Interviewer: What is the target?

Designer: RecX, a bacterial regulator of the recombination protein RecA. The site is a largely helical patch, where hydrophobic side chains lie among polar and charged ones.

Interviewer: The target sequence is: MENDLIPLLNIAFFYLKFRPRTIKETREHLYKKVKTTHWSHEAVDKIIDHLIELKFLDDKVFIDFLVRSRTATKVKGVFAIKQELNRFGIDKELVDKYFANTEINEEKLAKKALTRRWEIIKTLPKQKRFEKALSLLQRRGFNFEISRKTIKKFEEKNDII

The starting design, a 64-residue minibinder, is: MKFKNFKDVDLDNVEEIKALAKKKAEEGGSDAGLMLRMLKQDDKTIIKSAKVLYKVFEEEFKKQ

A model of the two together, with the target as the first chain:
């Protein structure tokens, strides 16, 4: 590592310490940081290659981080998670490989998402309940079939089918 | 404090590097997340990472 690049590397480590980052996200961040400096995009690319070698940048780690967050606390369906990963610049093949080897029970997630709001939703007129619950689940990235199935199960418990 | 100074850490001794990284992670400072991520790697990568981090911190110390 050239001594001239140490300050740029420090900028990169500061960016990385707050959460896992994607390779694309980090490269674009550093490109912006060097616009008014003597460093080129080639210098940034050298830093990126070094961080990948050291495993401080690893898109597989980012996928796992995001999926764990979106299934534990900010509950979303697989479609929304995949769209979010695409926006972070993760290769589609890597995303598909992760989900092929990871069991995600979307019905359980949809139930979890709806449970938090059902006590309010069930107080609505019957026609409005389905519309409101469907809107919630679709905003969270659950497809229509999973959403309809989940809502039907909640309505069966409420004696309204 | 024996890992505070560059001369206090043998950067070819992975067990000393791990001890320092664990201590920094437990302290919860701004670099705790990086220490935890480094600790998950194999020993060769940990040694390489520690040498890079050492060099970055050395330059920052010279500025102060």
């Amino acid at each position: 590592m050239e001594n001239d690049l140490i300050p740029l590397l420090n900028i990169a480590f500061f960016y990385l310490k707050f959460r896992p980052r994607t390779i694309k996200e980090t490269r674009e961040h550093l490109y912006k940081k060097v616009k008014t400096t003597h460093w080129s995009h080639e210098a940034v690319d050298k830093i990126i290659d070094h961080l990948i070698e050291l495993k401080f940048l690893d898109d597989k780690v980012f996928i796992d981080f995001l999926v764990r967050s979106r299934t534990a606390t900010k509950v979303k369906g697989v479609f929304a998670i995949k769209q979010e990963l695409n926006r972070f610049g993760i290769d589609k093949e890597l995303v598909d490989k992760y989900f092929a080897n990871t069991e995600i029970n979307e019905e359980k997630l949809a139930k979890k998402a709806l449970t938090r709001r059902w006590e309010i939703i069930k107080t609505l007129p019957k026609q409005k309940r389905f519309e409101k619950a469907l809107s919630l689940l679709q905003r969270r990235g659950f497809n229509f079939e999973i959403s309809r199935k989940t809502i039907k199960k909640f309505e069966e418990k409420n004696d309204i089918i | 404090m024996k890992f505070k100074n560059f001369k206090d850490v043998d950067l070819d001794n992975v067990e000393e590097i791990k001890a320092l990284a664990k201590k920094k992670a437990e302290e919860g400072g701004s670099d705790a997340g990086l220490m935890l991520r480094m600790l998950k790697q194999d020993d060769k990568t940990i040694i390489k990472s520690a040498k890079v981090l050492y060099k970055v911190f050395e330059e920052e110390f010279k500025k102060q």

Designer: Every structure and outcome here is computed, not measured. Substitutions are always in the binder, and the residues they touch belong to RecX.

Interviewer: The first candidate changes Ser49 to Thr and Lys55 to Ile. In the third helix, these pack against RecX's Phe56 and Ile6, respectively.

Designer: Predicted binding is much weaker, with no reliable pose. Both newcomers branch near the backbone and may fit poorly, but their effects can't be separated. We keep the start as the working design.

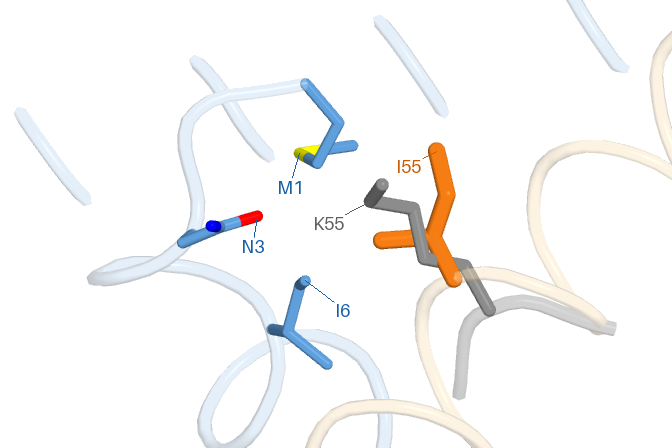
Lys55 to Ile near RecX's Met1, Asn3 and Ile6, with the old side chain gray, the new orange and target residues blue. Throughout, dashed lines are the polar contacts of just the one model drawn; the discussion ignores those that don't recur across predictions.

Interviewer: What about Leu34 to Ala with Glu59 to Met? Leu34, in the second helix, touches Phe13, Leu16, Lys17 and Phe56; Glu59 touches Ile6.

Designer: The modelled interaction gets far weaker, and the binder's placement becomes uncertain. Alanine may leave a hydrophobic gap, though Met59 could contribute.

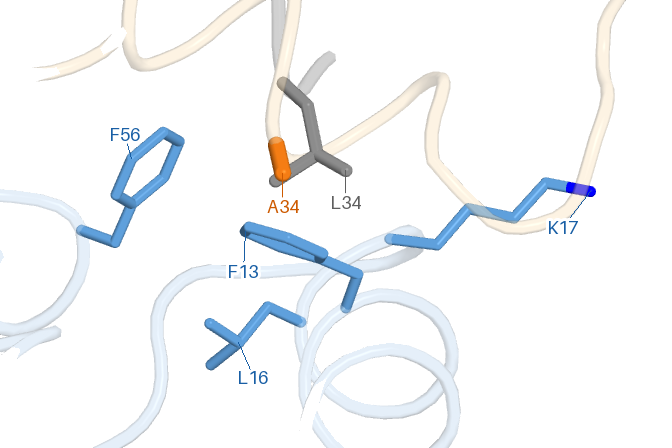
Leu34 to Ala beside RecX's Phe13, Leu16, Lys17 and Phe56.

Interviewer: And Gly33 to Leu with Lys55 to Arg? The glycine has no lasting contact, while the lysine rests on Ile6.

Designer: This is predicted to bind better and becomes the working design. Leu33 packs against Lys17 and Arg19. Arg55 keeps Ile6 and hydrogen-bonds to RecX's Asn3 and Met1 backbone, and the binder's Arg37 gains packing on Phe56. Either substitution could be helping.

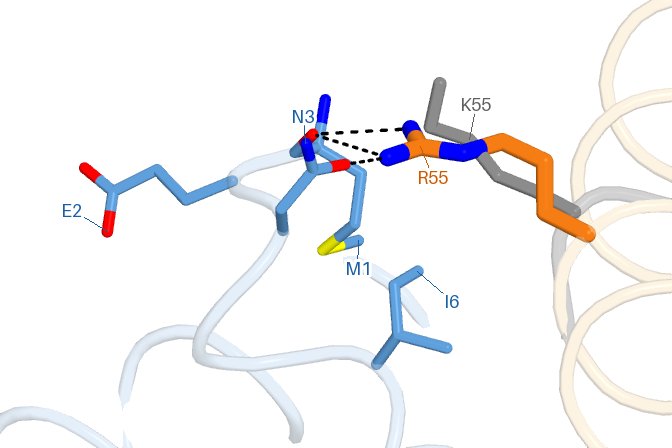
Lys55 to Arg with RecX's Met1, Glu2, Asn3 and Ile6.

Interviewer: Now Asp31 to Asn, Leu34 to Ala and Glu60 to Met. Asp31 grazes Lys17, Leu34 occupies its hydrophobic patch, and Glu60 currently has no regular partner.

Designer: Predicted binding is far weaker, without a dependable pose. Ala34 is again a suspect, though again not alone.

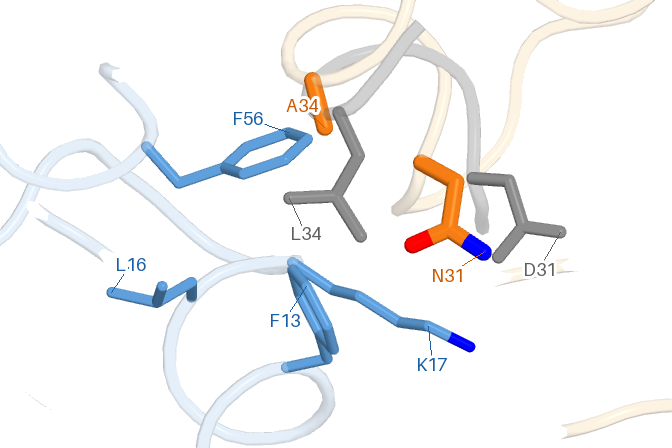
Leu34 to Ala and Asp31 to Asn, overlaid on the earlier pose, near RecX's Phe13, Leu16, Lys17 and Phe56.

Interviewer: Take Leu33 to Ala, Arg37 to His and Arg55 to Lys. Leu33 and Arg55 hold their new contacts; Arg37 bonds to the backbone of RecX's Lys55 and Phe56 and packs on Phe56 and Val61.

Designer: Together they are predicted to weaken binding greatly. Ala33 loses Arg19, and the binder's Lys55 touches only Ile6. His37 holds RecX's Lys55 but gives up Val61 and the bond to Phe56, while Leu34 loses Leu16. The losses probably add up.

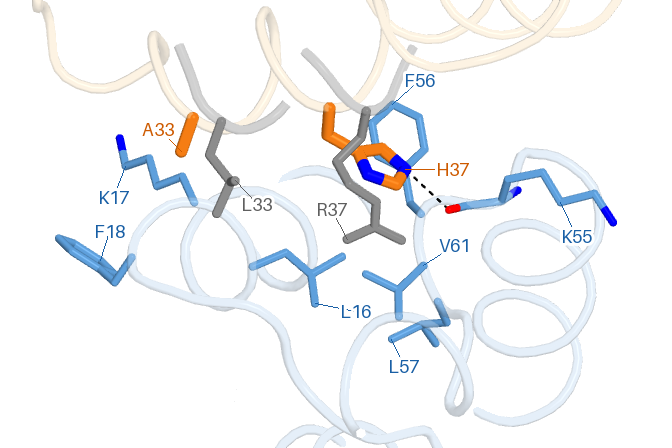
Arg37 to His and Leu33 to Ala near RecX's Leu16, Lys17, Lys55, Phe56 and Val61.

Interviewer: How about Ser30 to Arg and Leu53 to Gln? Ser30, in a loop, touches Lys17, and Leu53 meets Phe13.

Designer: That candidate is predicted to bind much worse. Arg30 only brushes Lys17, perhaps through charge repulsion. Gln53 still meets Phe13, but a polar amide may suit that ring poorly.

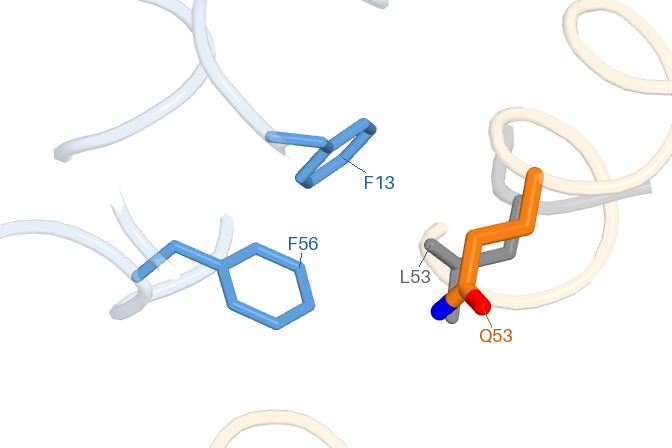
Leu53 to Gln beside RecX's Phe13 and Phe56.

Interviewer: What does Arg37 to Val do alone? That arginine has its backbone hydrogen bonds and packs against Phe56 and Val61.

Designer: The modelled interaction gets stronger, so Val37 joins the working design. It keeps only the Phe56 packing. The contacts don't explain the gain, but those hydrogen bonds appear dispensable here.

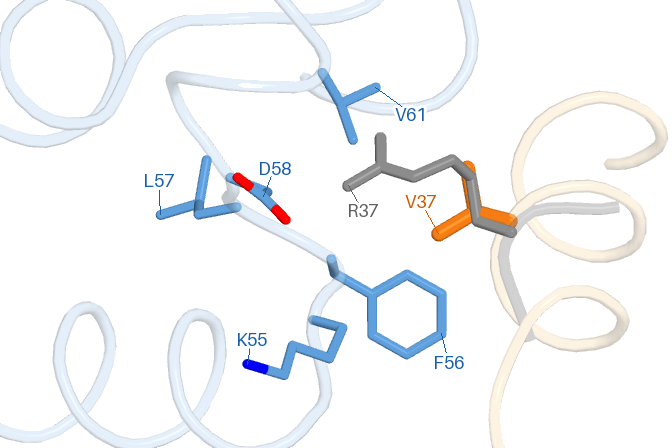
Arg37 to Val near RecX's Lys55, Phe56, Leu57, Asp58 and Val61.

Interviewer: Next, Ser49 to Gln and Val56 to Leu. Ser49 touches Phe56; Val56 sits among Ile6, Leu9, Asn10 and Phe13.

Designer: Predicted binding becomes much weaker, and no clear pose emerges. Both replacements are larger, so crowding is plausible at either position.

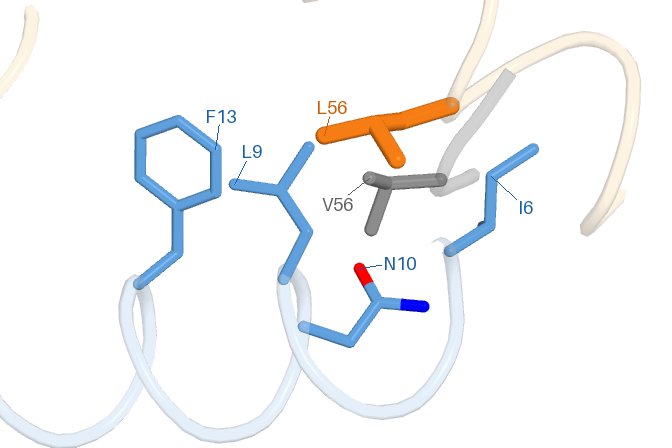
Val56 to Leu among RecX's Ile6, Leu9, Asn10 and Phe13.

Interviewer: And Leu33 to Gly, where leucine lies against Lys17 and Arg19?

Designer: It is predicted to bind worse. Glycine makes no lasting contact, and the binder's Ser30 loses Lys17. This isolates a benefit of leucine, probably from covering the hydrocarbon stems of those charged residues and steadying its own helix.

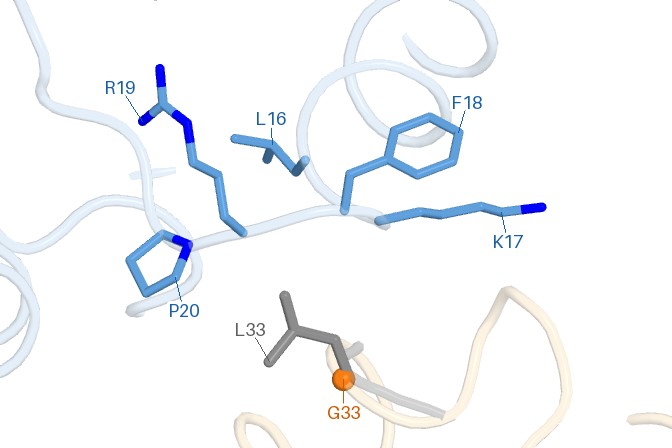
Leu33 to Gly near RecX's Leu16, Lys17, Phe18, Arg19 and Pro20.

Interviewer: What of Leu34 to Asp, at the contact with Phe13, Leu16, Lys17 and Phe56?

Designer: The modelled interaction gets much weaker, and the binder sits differently. Asp34 now touches Ile6 and Pro7, its backbone bonding to Asn10. The original patch likely needs a sizeable hydrophobic group, which would also fit both alanine candidates.

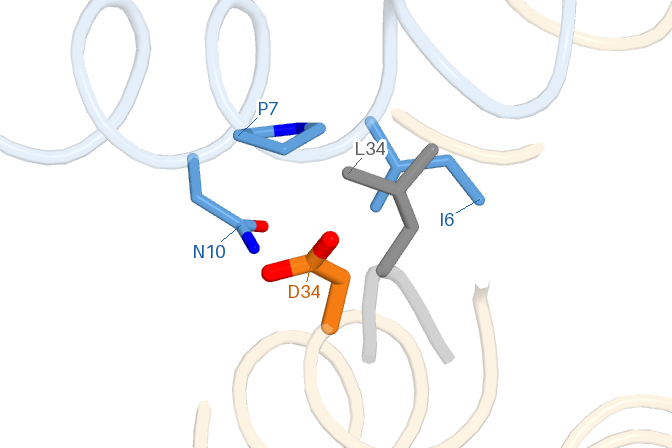
Leu34 to Asp, with the old binder overlaid on the new pose, near RecX's Ile6, Pro7 and Asn10.

Interviewer: Consider Ser30 to Thr, Gln41 to Leu and Arg55 to Glu. Ser30 touches Lys17, the loop residue Gln41 touches RecX's Lys55, and Arg55 engages its Met1, Asn3 and Ile6.

Designer: These are predicted to weaken binding sharply, leaving no trustworthy pose. Glutamate can't donate arginine's hydrogen bonds, which may be part of the cause.

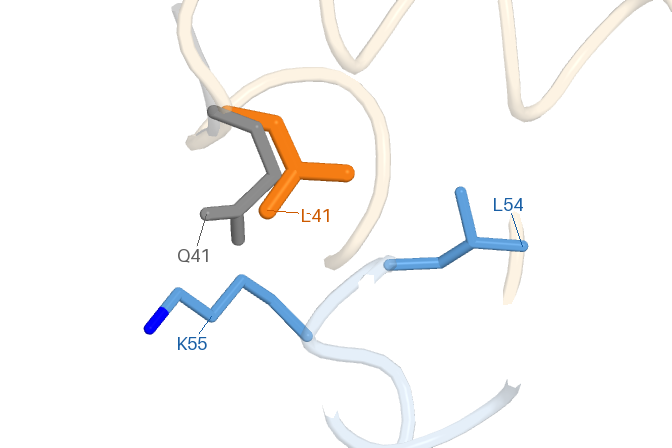
Gln41 to Leu, overlaid on the earlier pose, beside RecX's Leu54 and Lys55.

Interviewer: And Glu59 to Gln? The glutamate packs against Ile6.

Designer: Predicted binding is about the same, so Glu59 stays. Glutamine keeps that contact, suggesting the charge matters little.

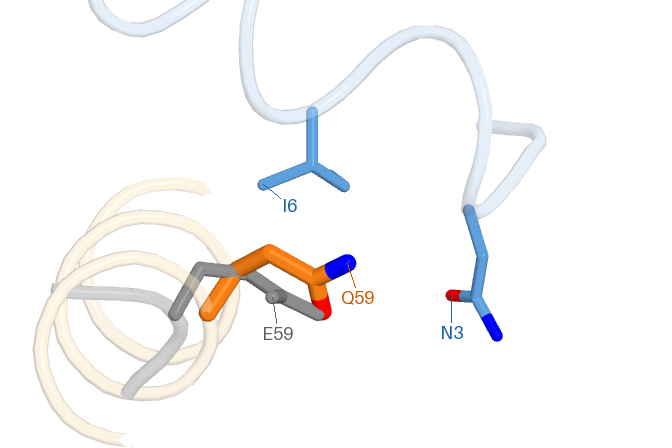
Glu59 to Gln near RecX's Asn3 and Ile6.

Interviewer: What about Lys63 to Ile, late in the third helix, where lysine skims Pro7?

Designer: The modelled interaction is essentially unchanged, and we keep lysine. Ile63 finds no regular partner, although the binder's Phe57 gains contact with Phe13. Position 63 seems peripheral.

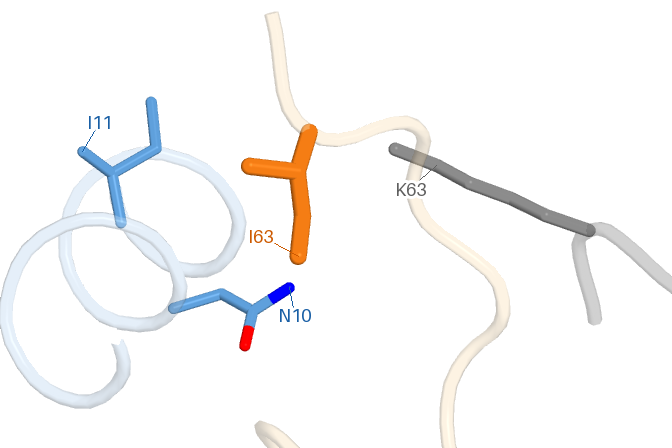
Lys63 to Ile, with the old binder overlaid on the new pose, near RecX's Asn10 and Ile11.

Interviewer: Then Arg55 to Phe, where arginine bonds to RecX's Met1 and Asn3 and packs on Met1 and Ile6?

Designer: Predicted binding is weaker. The ring hardly reaches Ile6, and the hydrogen bonds vanish. This spot seems to prefer a long, flexible donor to hydrophobic bulk.

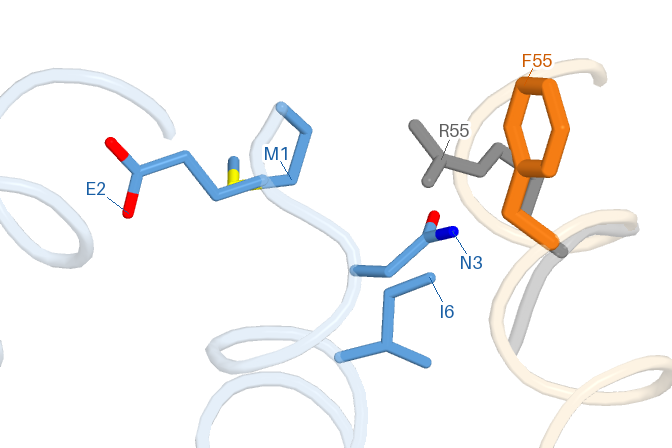
Arg55 to Phe with RecX's Met1, Glu2, Asn3 and Ile6.

Interviewer: Now Lys24 to Leu, Val37 to Arg and Leu53 to Phe. Lys24, in the first helix, has no lasting target contact; Val37 touches Phe56, and Leu53 touches Phe13.

Designer: The combination is predicted to strengthen binding and becomes the working design. Phe53 spans Phe13 and Phe56, Arg37 regains its backbone bonds, and Leu24 still has no steady partner. The binder's Met1 now packs on Phe14 and Lys17, its backbone bonding to Asn10. Meanwhile Ser30 loses Lys17, Val52 loses Leu54, and Val56 loses Leu9. Aromatic packing may help, but no single substitution can take the credit.

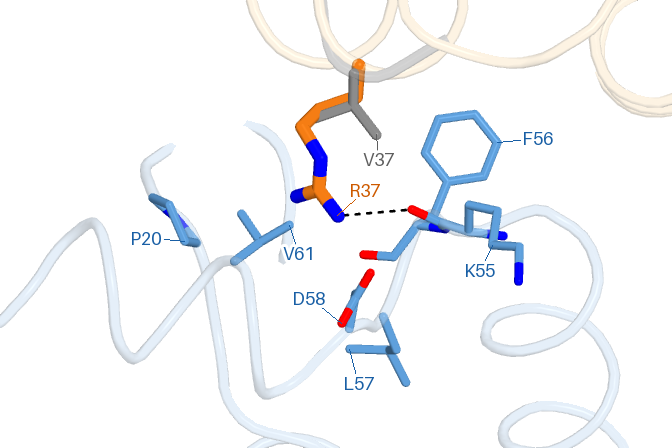
Val37 to Arg near RecX's Pro20, Lys55, Phe56, Leu57, Asp58 and Val61.

Interviewer: How about Phe53 to Trp, Arg55 to Gly and Glu59 to Leu? Phe53 touches both rings, Arg55 holds RecX's Met1, Asn3 and Ile6, and Glu59 touches Ile6 and Pro7.

Designer: This is predicted to bind far worse. Trp53 loses Phe56, Gly55 only grazes Ile6, and Leu59 keeps its partners. The binder's Met1 loses Asn10, Phe13 and Phe14. An Asp31 salt bridge to Lys17 and restored packing by Val52 and Val56 apparently can't compensate.

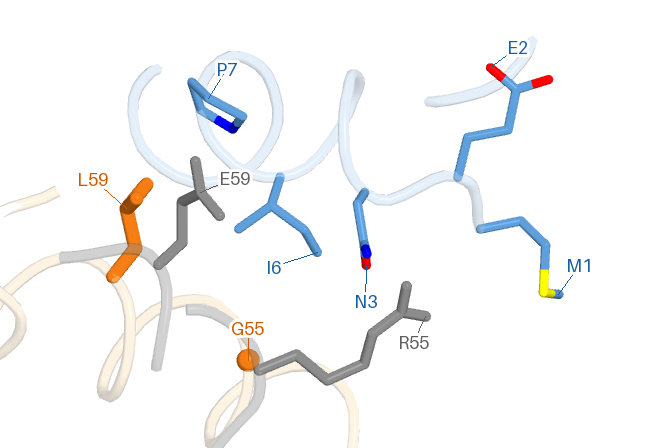
Arg55 to Gly and Glu59 to Leu near RecX's Met1, Glu2, Asn3, Ile6 and Pro7.

Interviewer: And Phe53 to Thr alone, at the contact with Phe13 and Phe56?

Designer: The modelled interaction gets far weaker, with no settled pose. Threonine is probably too small and polar to cover those rings.

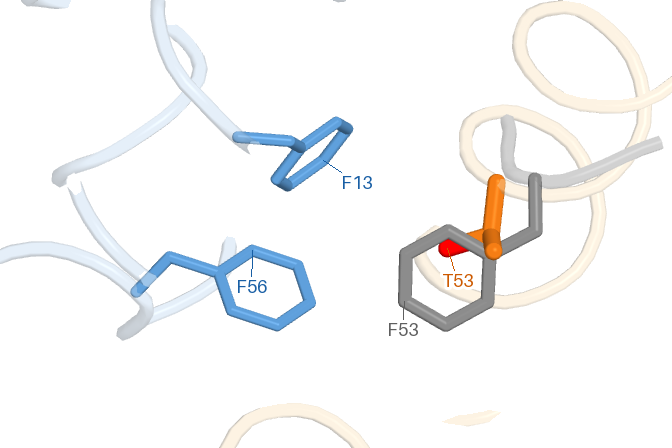
Phe53 to Thr beside RecX's Phe13 and Phe56.

Interviewer: Which design comes out best overall?

Designer: The one carrying Lys24 to Leu, Gly33 to Leu, Leu53 to Phe and Lys55 to Arg, with Arg37 restored. It is predicted to bind far better than the start, with a confidently modelled interface.

Its sequence is: MKFKNFKDVDLDNVEEIKALAKKLAEEGGSDALLMLRMLKQDDKTIIKSAKVFYRVFEEEFKKQ

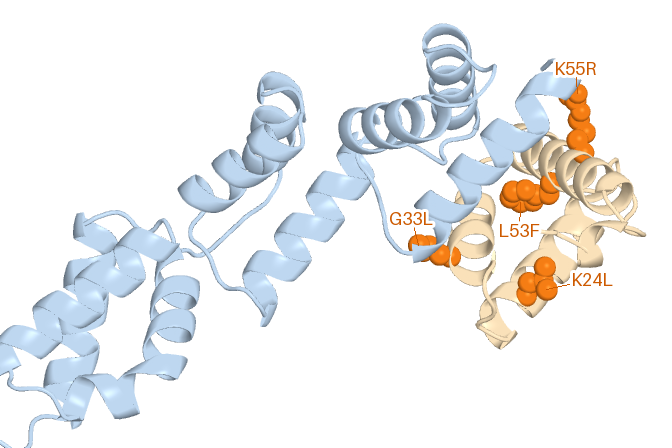
The whole final complex, with RecX pale blue, the binder pale orange and side chains that differ from the start as orange spheres.

Interviewer: So what does this target want from a binder?

Designer: The predictions favor hydrophobic cover for RecX's Phe13 and Phe56, from leucine at binder position 34 and phenylalanine or leucine at 53. The binder's Val52 and Val56 extend that surface, and its Lys48 forms a salt bridge with RecX's Glu53. At the edges, they favor Leu33 against Lys17 and Arg19, and Arg55 bonding to the target's N-terminus. Position 37 accommodates valine or arginine, while 59 tolerates glutamine and 63 isoleucine.

They argue against aspartate at 34, threonine at 53, glycine at 33 and phenylalanine at 55. Shrinking Leu34 or enlarging Ser49 or Val56 also looks risky, though that evidence comes only from combined substitutions.